# Nanobody design against a probable CcdB protein

The target was a probable CcdB protein from Betaproteobacteria.

Target sequence: MCTLSIPRPGEVVKAWMPETEEVCSPGRKFRPVFVVATDDRNGRTEVLCVYGTSQHIDRIGRGEFVVSCSDLPLEKPTKFSFRKMFWLPLDKTYFTDYEQQVSFGNLPVKYRRMLAFAAKEAGLG

Starting nanobody (numbered sequentially along the chain): QVQLQESGGGLVQAGGSLRLSCAASGSIKDLDSMGWYRQAPGKQREFVAISFFGIHFYAGSVKGRFTISRDNAKNTVYLQMNSLEPEDTAVYYCNVYKGSGEYWGQGTQVTVSA

All structures and effects described here came from computation, and none was measured by experiment.

## 1. L31P + F52Y

The binder's L31, in CDR1, made a backbone hydrogen bond to target R112, while F52, in CDR2, lay against target F34 and V36. Our model estimated that L31P + F52Y left binding about the same, so the starting sequence remained the working design.

P31 made no lasting contact, and Y52 met target P9, G10 and F34 but not V36. Framework Y37 gained a hydrogen bond to the backbone of target T38. Gains and losses may have cancelled.

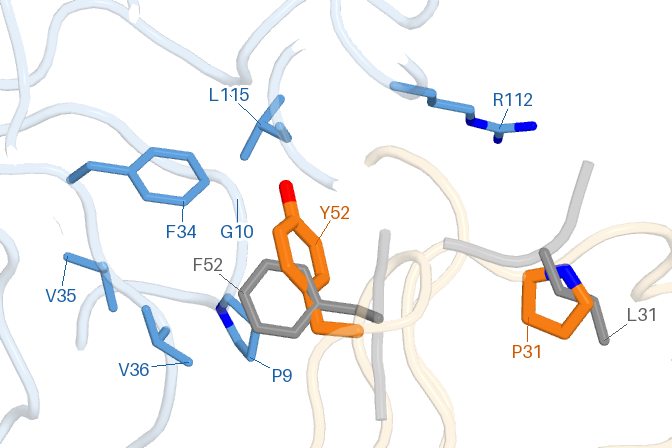
L31P + F52Y near target P9, F34, V36 and R112, with old side chains in gray, new ones in orange and target residues in blue. Throughout, dashed lines are the polar contacts of just the one model drawn; the text follows the consensus of the predictions, so the two can differ.

## 2. G54A + S100V

G54 in CDR2 only grazed target A116 and G125, and S100 in CDR3 formed a backbone hydrogen bond with target R8. Against the working design, G54A + S100V was predicted to bind far more strongly, and both changes were carried forward.

A54 also brushed target L124, and V100 kept the backbone bond. Binder L31 now reached target V109, and binder S33 reached target P9. Alanine and valine restrict a backbone more than the residues they replaced and may have steadied the loops, though neither change could be credited alone.

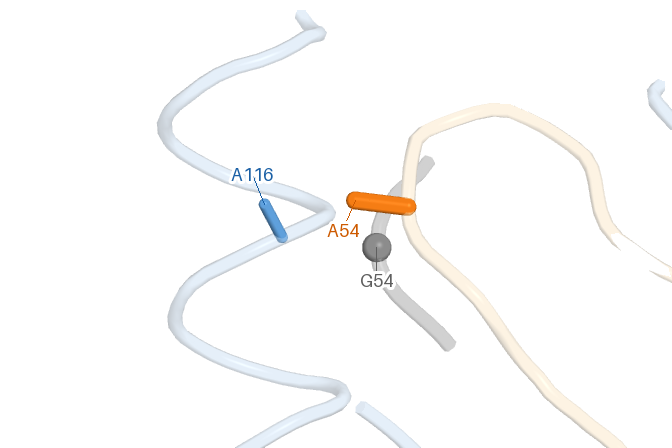
G54A beside target A116.

## 3. F53Y

The ring of CDR2 residue F53 rested against target L107, V109, R112 and L115. Predicted affinity for the F53Y mutant fell sharply, and the change was dropped.

Y53 retained only R112, and binder L31 came away from target V109. The added hydroxyl probably suited this largely hydrophobic patch poorly and displaced the ring along with its neighbors.

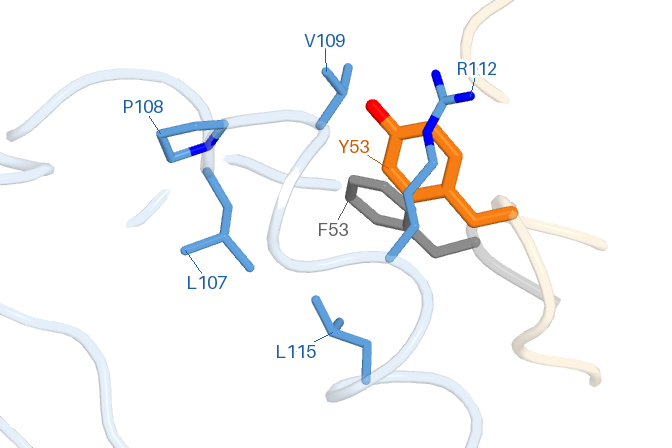
F53Y among target L107, V109, R112 and L115.

## 4. Y97S

Y97 in CDR3 covered target R8 and P9. The computed effect of Y97S on binding, judged against the working design, was a large reduction, so tyrosine stayed.

S97 hardly reached either residue, and binder G99 lost its backbone hydrogen bond to R8. A new salt bridge from binder E102 to R8 did not compensate. An aromatic ring offers a broad face to arginine and proline, which serine was presumably too small to replace.

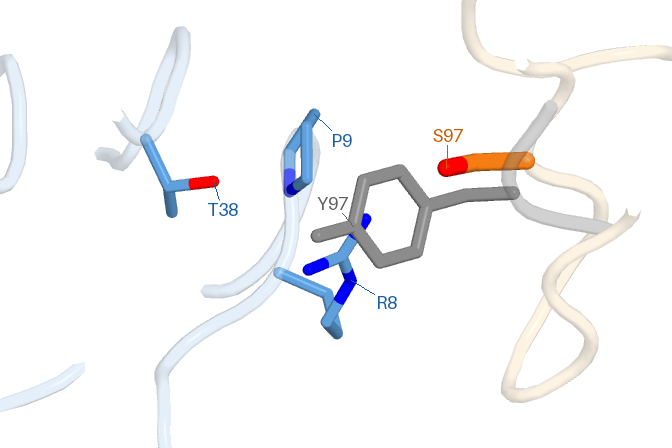
Y97S next to target R8 and P9.

## 5. F52Y

In the working design, the binder's F52 contacted target P9, G10, F34 and V36. Our model estimated that F52Y greatly diminished binding, and it was not kept.

Y52 lost V36, and neighboring F53 let go of target L107 and V109. The hydroxyl may have shifted the ring and disturbed CDR2. The same change had been part of a neutral pair in mutant 1, so its cost seemed to depend on the surrounding sequence.

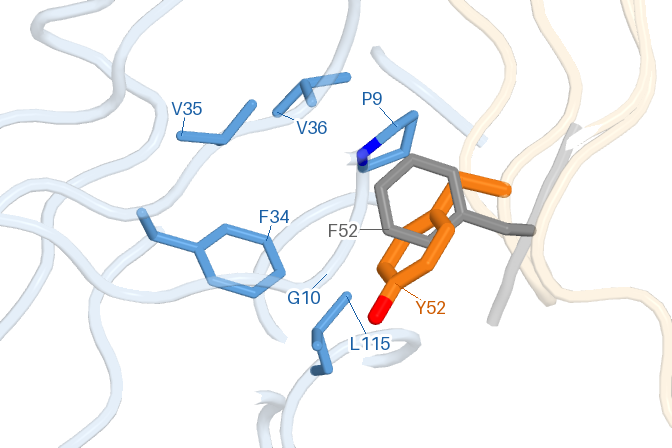
F52Y facing target P9, G10, F34 and V36.

## 6. I50L + V100S

I50 in CDR2 touched target P9, and V100 in CDR3 made a backbone hydrogen bond to target R8. Compared with the working design, I50L + V100S was far weaker in the prediction and was set aside.

The model could not place this mutant reliably, so its contacts were unknown. Leucine's different branching may have fitted badly, or restoring serine may have undone part of the earlier gain.

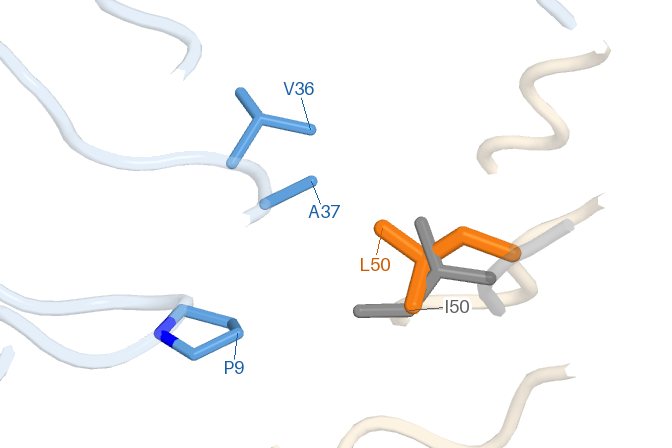
I50L near target P9, V36 and A37.

## 7. F53Y + V100I

The binder's F53 lay on target L107, V109, R112 and L115, while V100 bonded to target R8 through its backbone. Predicted affinity for F53Y + V100I went down steeply, and neither change was kept.

I100 preserved the backbone bond, but Y53 lost L107 and V109. F53Y alone had caused a large predicted loss, so it was the likely cause here too, and little could be concluded about V100I.

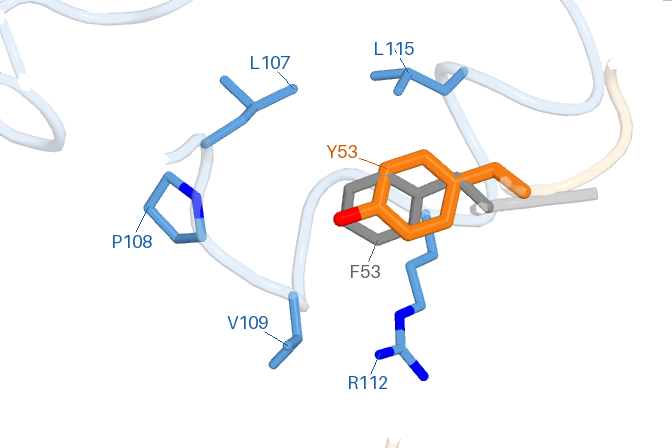
F53Y alongside target L107, V109, R112 and L115.

## 8. D30R + F53I

D30 in CDR1 formed a salt bridge with target R112, which binder F53 also touched, along with target L107, V109 and L115. The modelled effect of D30R + F53I on binding was a severe reduction, leaving the working design unchanged.

No dependable binding arrangement emerged. Placing a positive charge beside R112 plausibly turned attraction into repulsion, although the branched isoleucine could also have contributed.

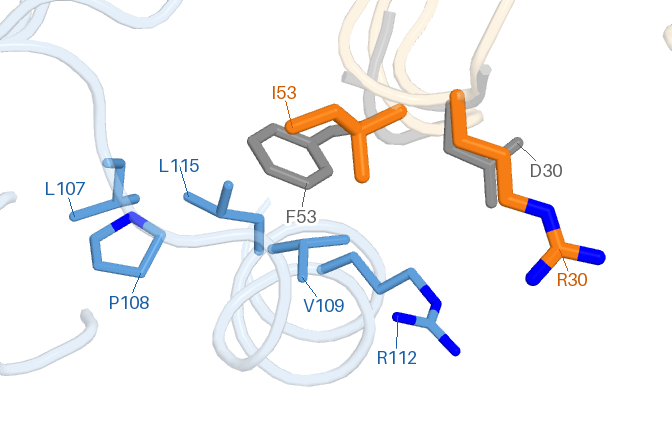
D30R + F53I around target V109, R112 and L115.

## 9. I55V + F57L

In CDR2, I55 contacted target F82 and L115, and F57 nestled among target V36, L48, M85 and L124. Our model estimated that I55V + F57L weakened binding greatly, and the pair was discarded.

The mutant's position on the target was uncertain. Both changes shrank side chains on a hydrophobic surface and probably left it underfilled, but their effects could not be separated.

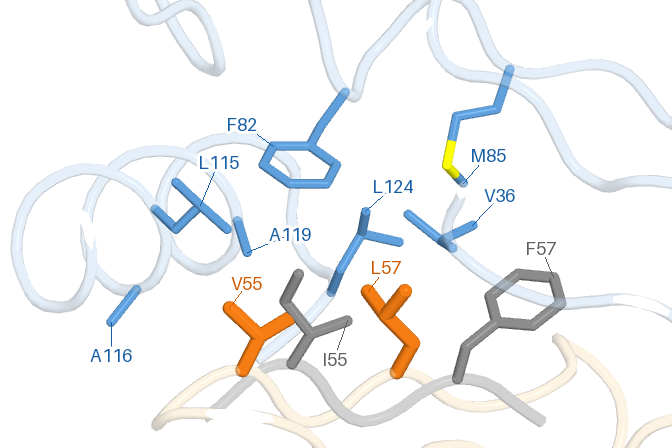
I55V + F57L near target V36, F82, M85, L115 and L124.

## 10. F53A

The binder's F53 spanned target L107, V109, R112 and L115. F53A was predicted to be roughly equivalent to the working design, which kept its phenylalanine.

A53 touched only L115, so the contacts alone did not explain the result. The ring apparently contributed less than its reach suggested, and the trouble with tyrosine was more likely a poorly fitting hydroxyl than lost contacts.

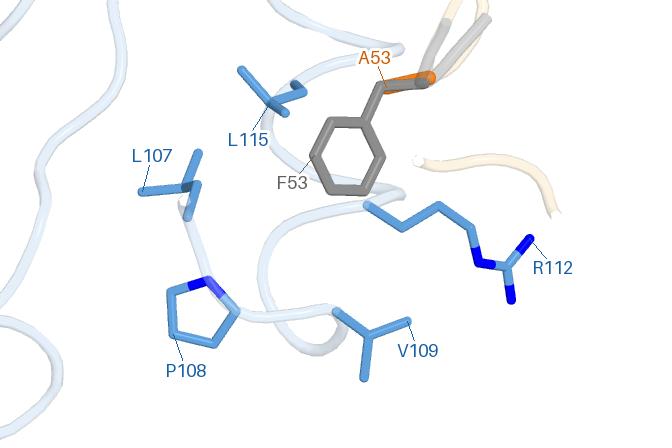
F53A beside target L107, V109, R112 and L115.

## 11. D30Q

The binder's D30 sat against target R112 and paired with its positive charge. Predicted affinity for D30Q dropped markedly, and aspartate was retained.

Q30 still made a hydrogen bond to R112, but a neutral amide cannot form a salt bridge. This single change suggested that the negative charge itself mattered.

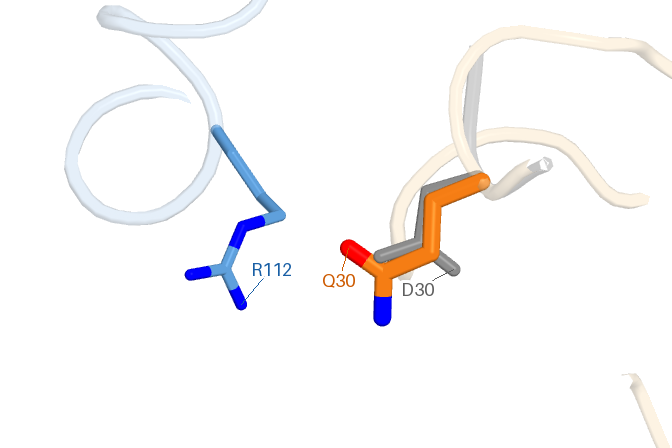
D30Q opposite target R112.

## 12. G101Y

G101 in CDR3 made only glancing contact with target R8. Judged against the working design, the computed effect of G101Y was a large loss of binding, and it was not adopted.

Y101 found no stable partner. In CDR1, D30 lost its salt bridge to target R112, and L31 lost target V109. Glycine may have allowed a loop shape that tyrosine could not, with consequences across the interface.

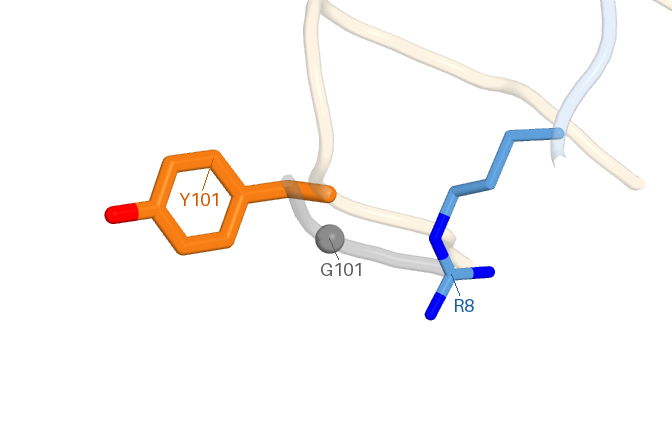
G101Y near target R8.

## 13. F52V

The binder's F52 lay across target P9, G10, F34 and V36. Our model estimated that F52V diminished binding, so phenylalanine stayed.

V52 only skimmed P9 and V36. Binder I55 picked up target F34, but binder F57 lost target L124. Taken with the tyrosine results, this suggested that the site suited a full ring without a polar tip.

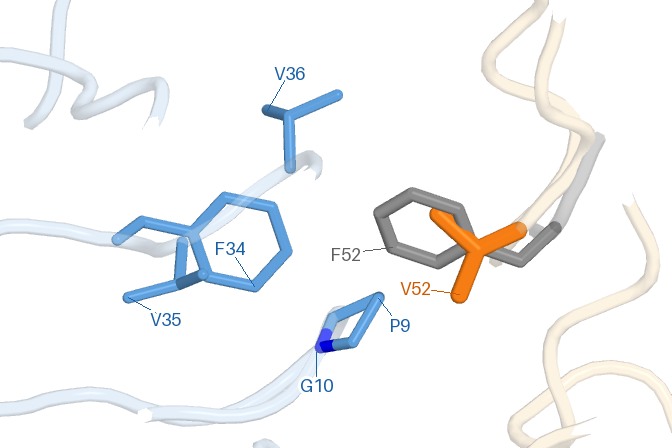
F52V facing target P9, G10, F34 and V36.

## 14. H56R

H56 in CDR2 shared a backbone-to-backbone hydrogen bond with target L124. Set against the working design, H56R was predicted to bind more strongly, and it was carried forward.

R56 kept that bond and added one to the backbone of target G125, the last residue of the chain shown. Arginine's long reach and hydrogen bond donors probably suited the exposed oxygens there.

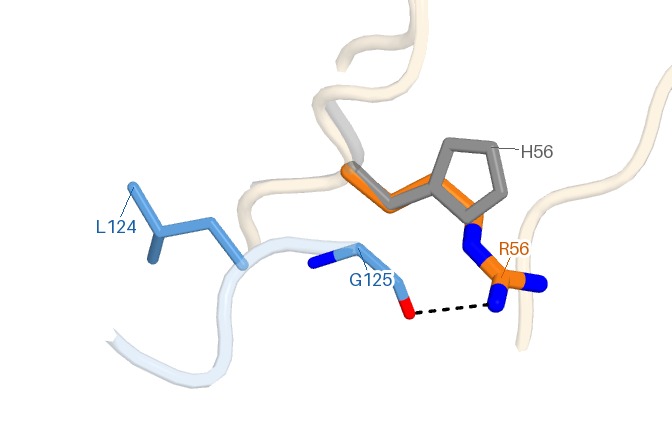
H56R beside target L124 and G125.

## 15. L31Y + Y97W

L31 in CDR1 touched target V109, and Y97 in CDR3 lay over target R8 and P9. Predicted affinity for L31Y + Y97W went up, and both changes entered the working design.

Y31 kept V109 and added a hydrogen bond with R8 involving the backbone, while W97 still covered R8 and P9. Framework R45 gained a salt bridge to target D40 and a backbone bond to target R41, although binder R56 lost its bond to target G125. The larger aromatics may have seated the nanobody better, but neither was tested alone.

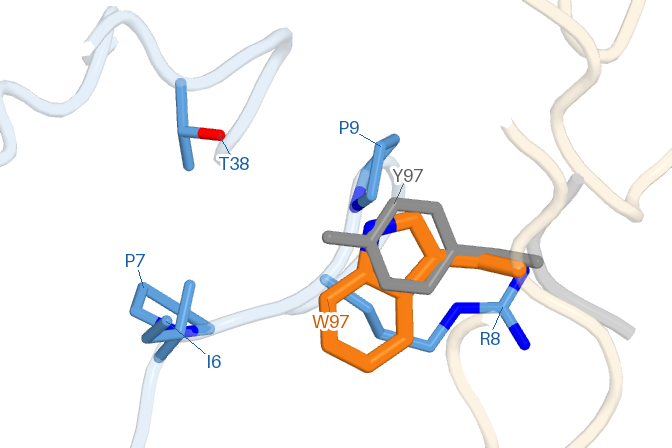
Y97W over target R8 and P9.

## 16. D30A + A54F

The binder's D30 held the salt bridge to target R112, and A54 sat against target A116. The predicted effect of D30A + A54F on binding was a large reduction, and neither change was taken up.

A30 had no lasting contact, and F54 left A116 and merely brushed target G125. Binder R45 also lost its salt bridge to target D40. Removing the charge at position 30 was a likely cause, given D30Q, and phenylalanine may also have been too bulky beside A116.

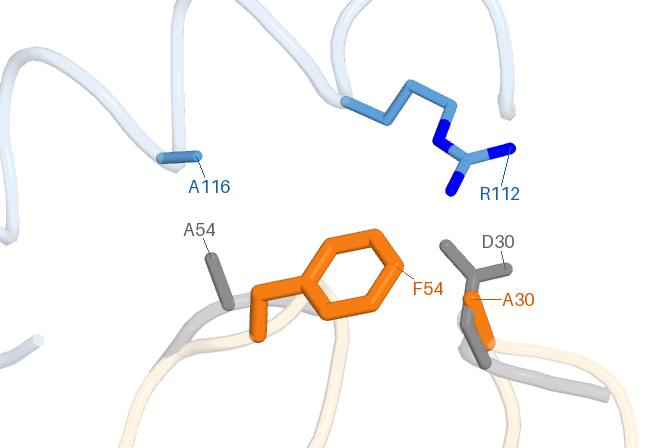
D30A + A54F near target R112 and A116.

## 17. S33L

The small CDR1 residue S33 rested against target P9. Our model estimated that S33L sharply diminished binding, and serine was kept.

The mutant could not be positioned on the target with any certainty. There was probably too little room for leucine beside P9, which binder I50, F52 and W97 also contacted.

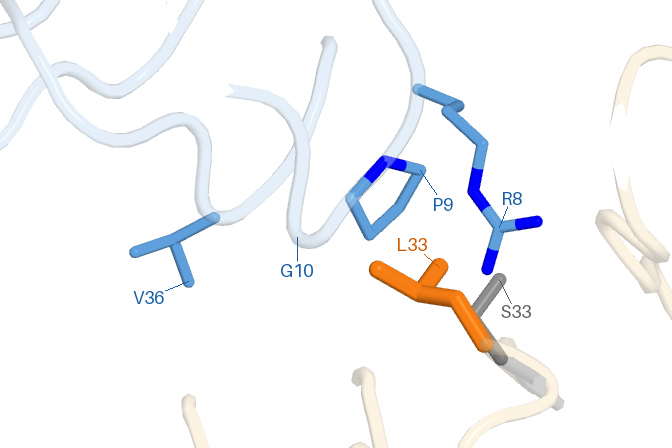
S33L, laid onto the earlier design's pose, near target R8, P9 and G10.

## 18. I50V

I50 in CDR2 touched target P9 and A37. I50V and the working design were about equivalent in predicted binding, so isoleucine remained.

V50 kept P9 and gave up A37, suggesting that the extra contact was worth little. Valine shares isoleucine's branching near the backbone, which may have helped it fit.

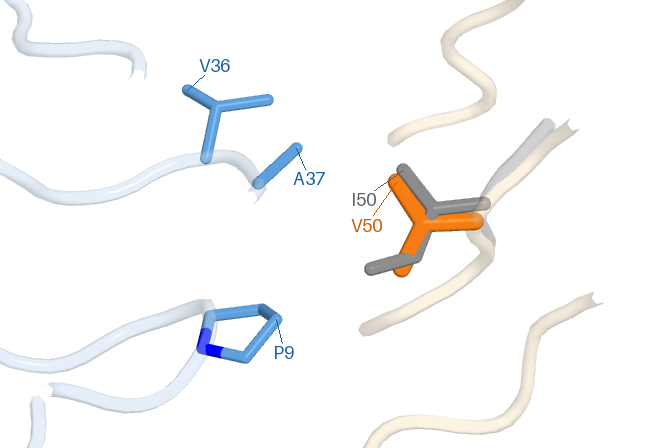
I50V next to target P9 and A37.

## 19. S33K

The binder's S33 lay against target P9. Predicted affinity for S33K fell steeply, and the working design stood.

K33 still touched P9, but binder Y31 lost its bond to target R8, and binder R45 lost its backbone bond to target R41. Like leucine, lysine probably crowded the site, and its charge near R8 may have added to the cost.

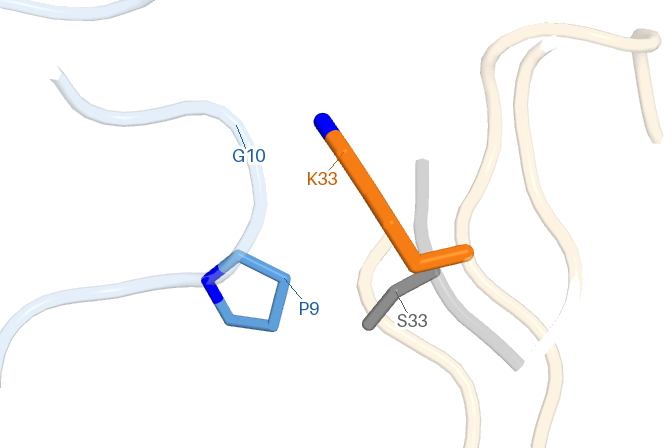
S33K beside target P9 and G10.

## Final design and target preferences

The best design was mutant 15, which carried L31Y + G54A + H56R + Y97W + S100V and was predicted to bind far more strongly than the starting nanobody.

Final sequence: QVQLQESGGGLVQAGGSLRLSCAASGSIKDYDSMGWYRQAPGKQREFVAISFFAIRFYAGSVKGRFTISRDNAKNTVYLQMNSLEPEDTAVYYCNVWKGVGEYWGQGTQVTVSA

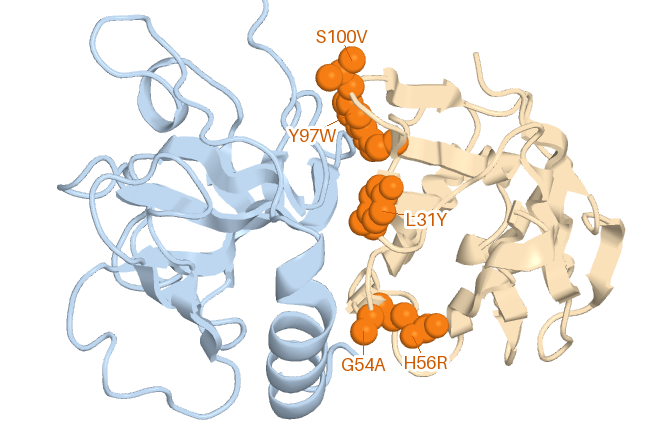
The final complex, with the target in pale blue, the binder in pale orange and the side chains that differ from the start as orange spheres.

The predictions favored a hydrophobic CDR2 against the target's strands and helix. Binder position 52 did best as phenylalanine, over target P9, G10, F34 and V36. Binder I55 and F57 covered the adjoining surface, including target F82, M85 and L124, and did not tolerate being shortened together. There was more freedom at binder position 53, which accepted phenylalanine or alanine, and at position 50, which accepted isoleucine or valine.

Around that core, the predictions favored a negative charge at binder position 30 for target R112, a large aromatic at 97 over target R8 and P9, and arginine at 56 near the target's chain end. Binder Y31, A54, W97 and V100 each arrived as half of a favorable pair, so their individual worth remained unknown. Framework Y37 and Q44 to F47, none of which was varied, extended the modelled interface along the target's stretch from A37 to G43.

The predictions argued against tyrosine at binder positions 52 and 53, smaller side chains at 52 and 97, loss of the charge at 30, and bulky replacements for S33 or G101.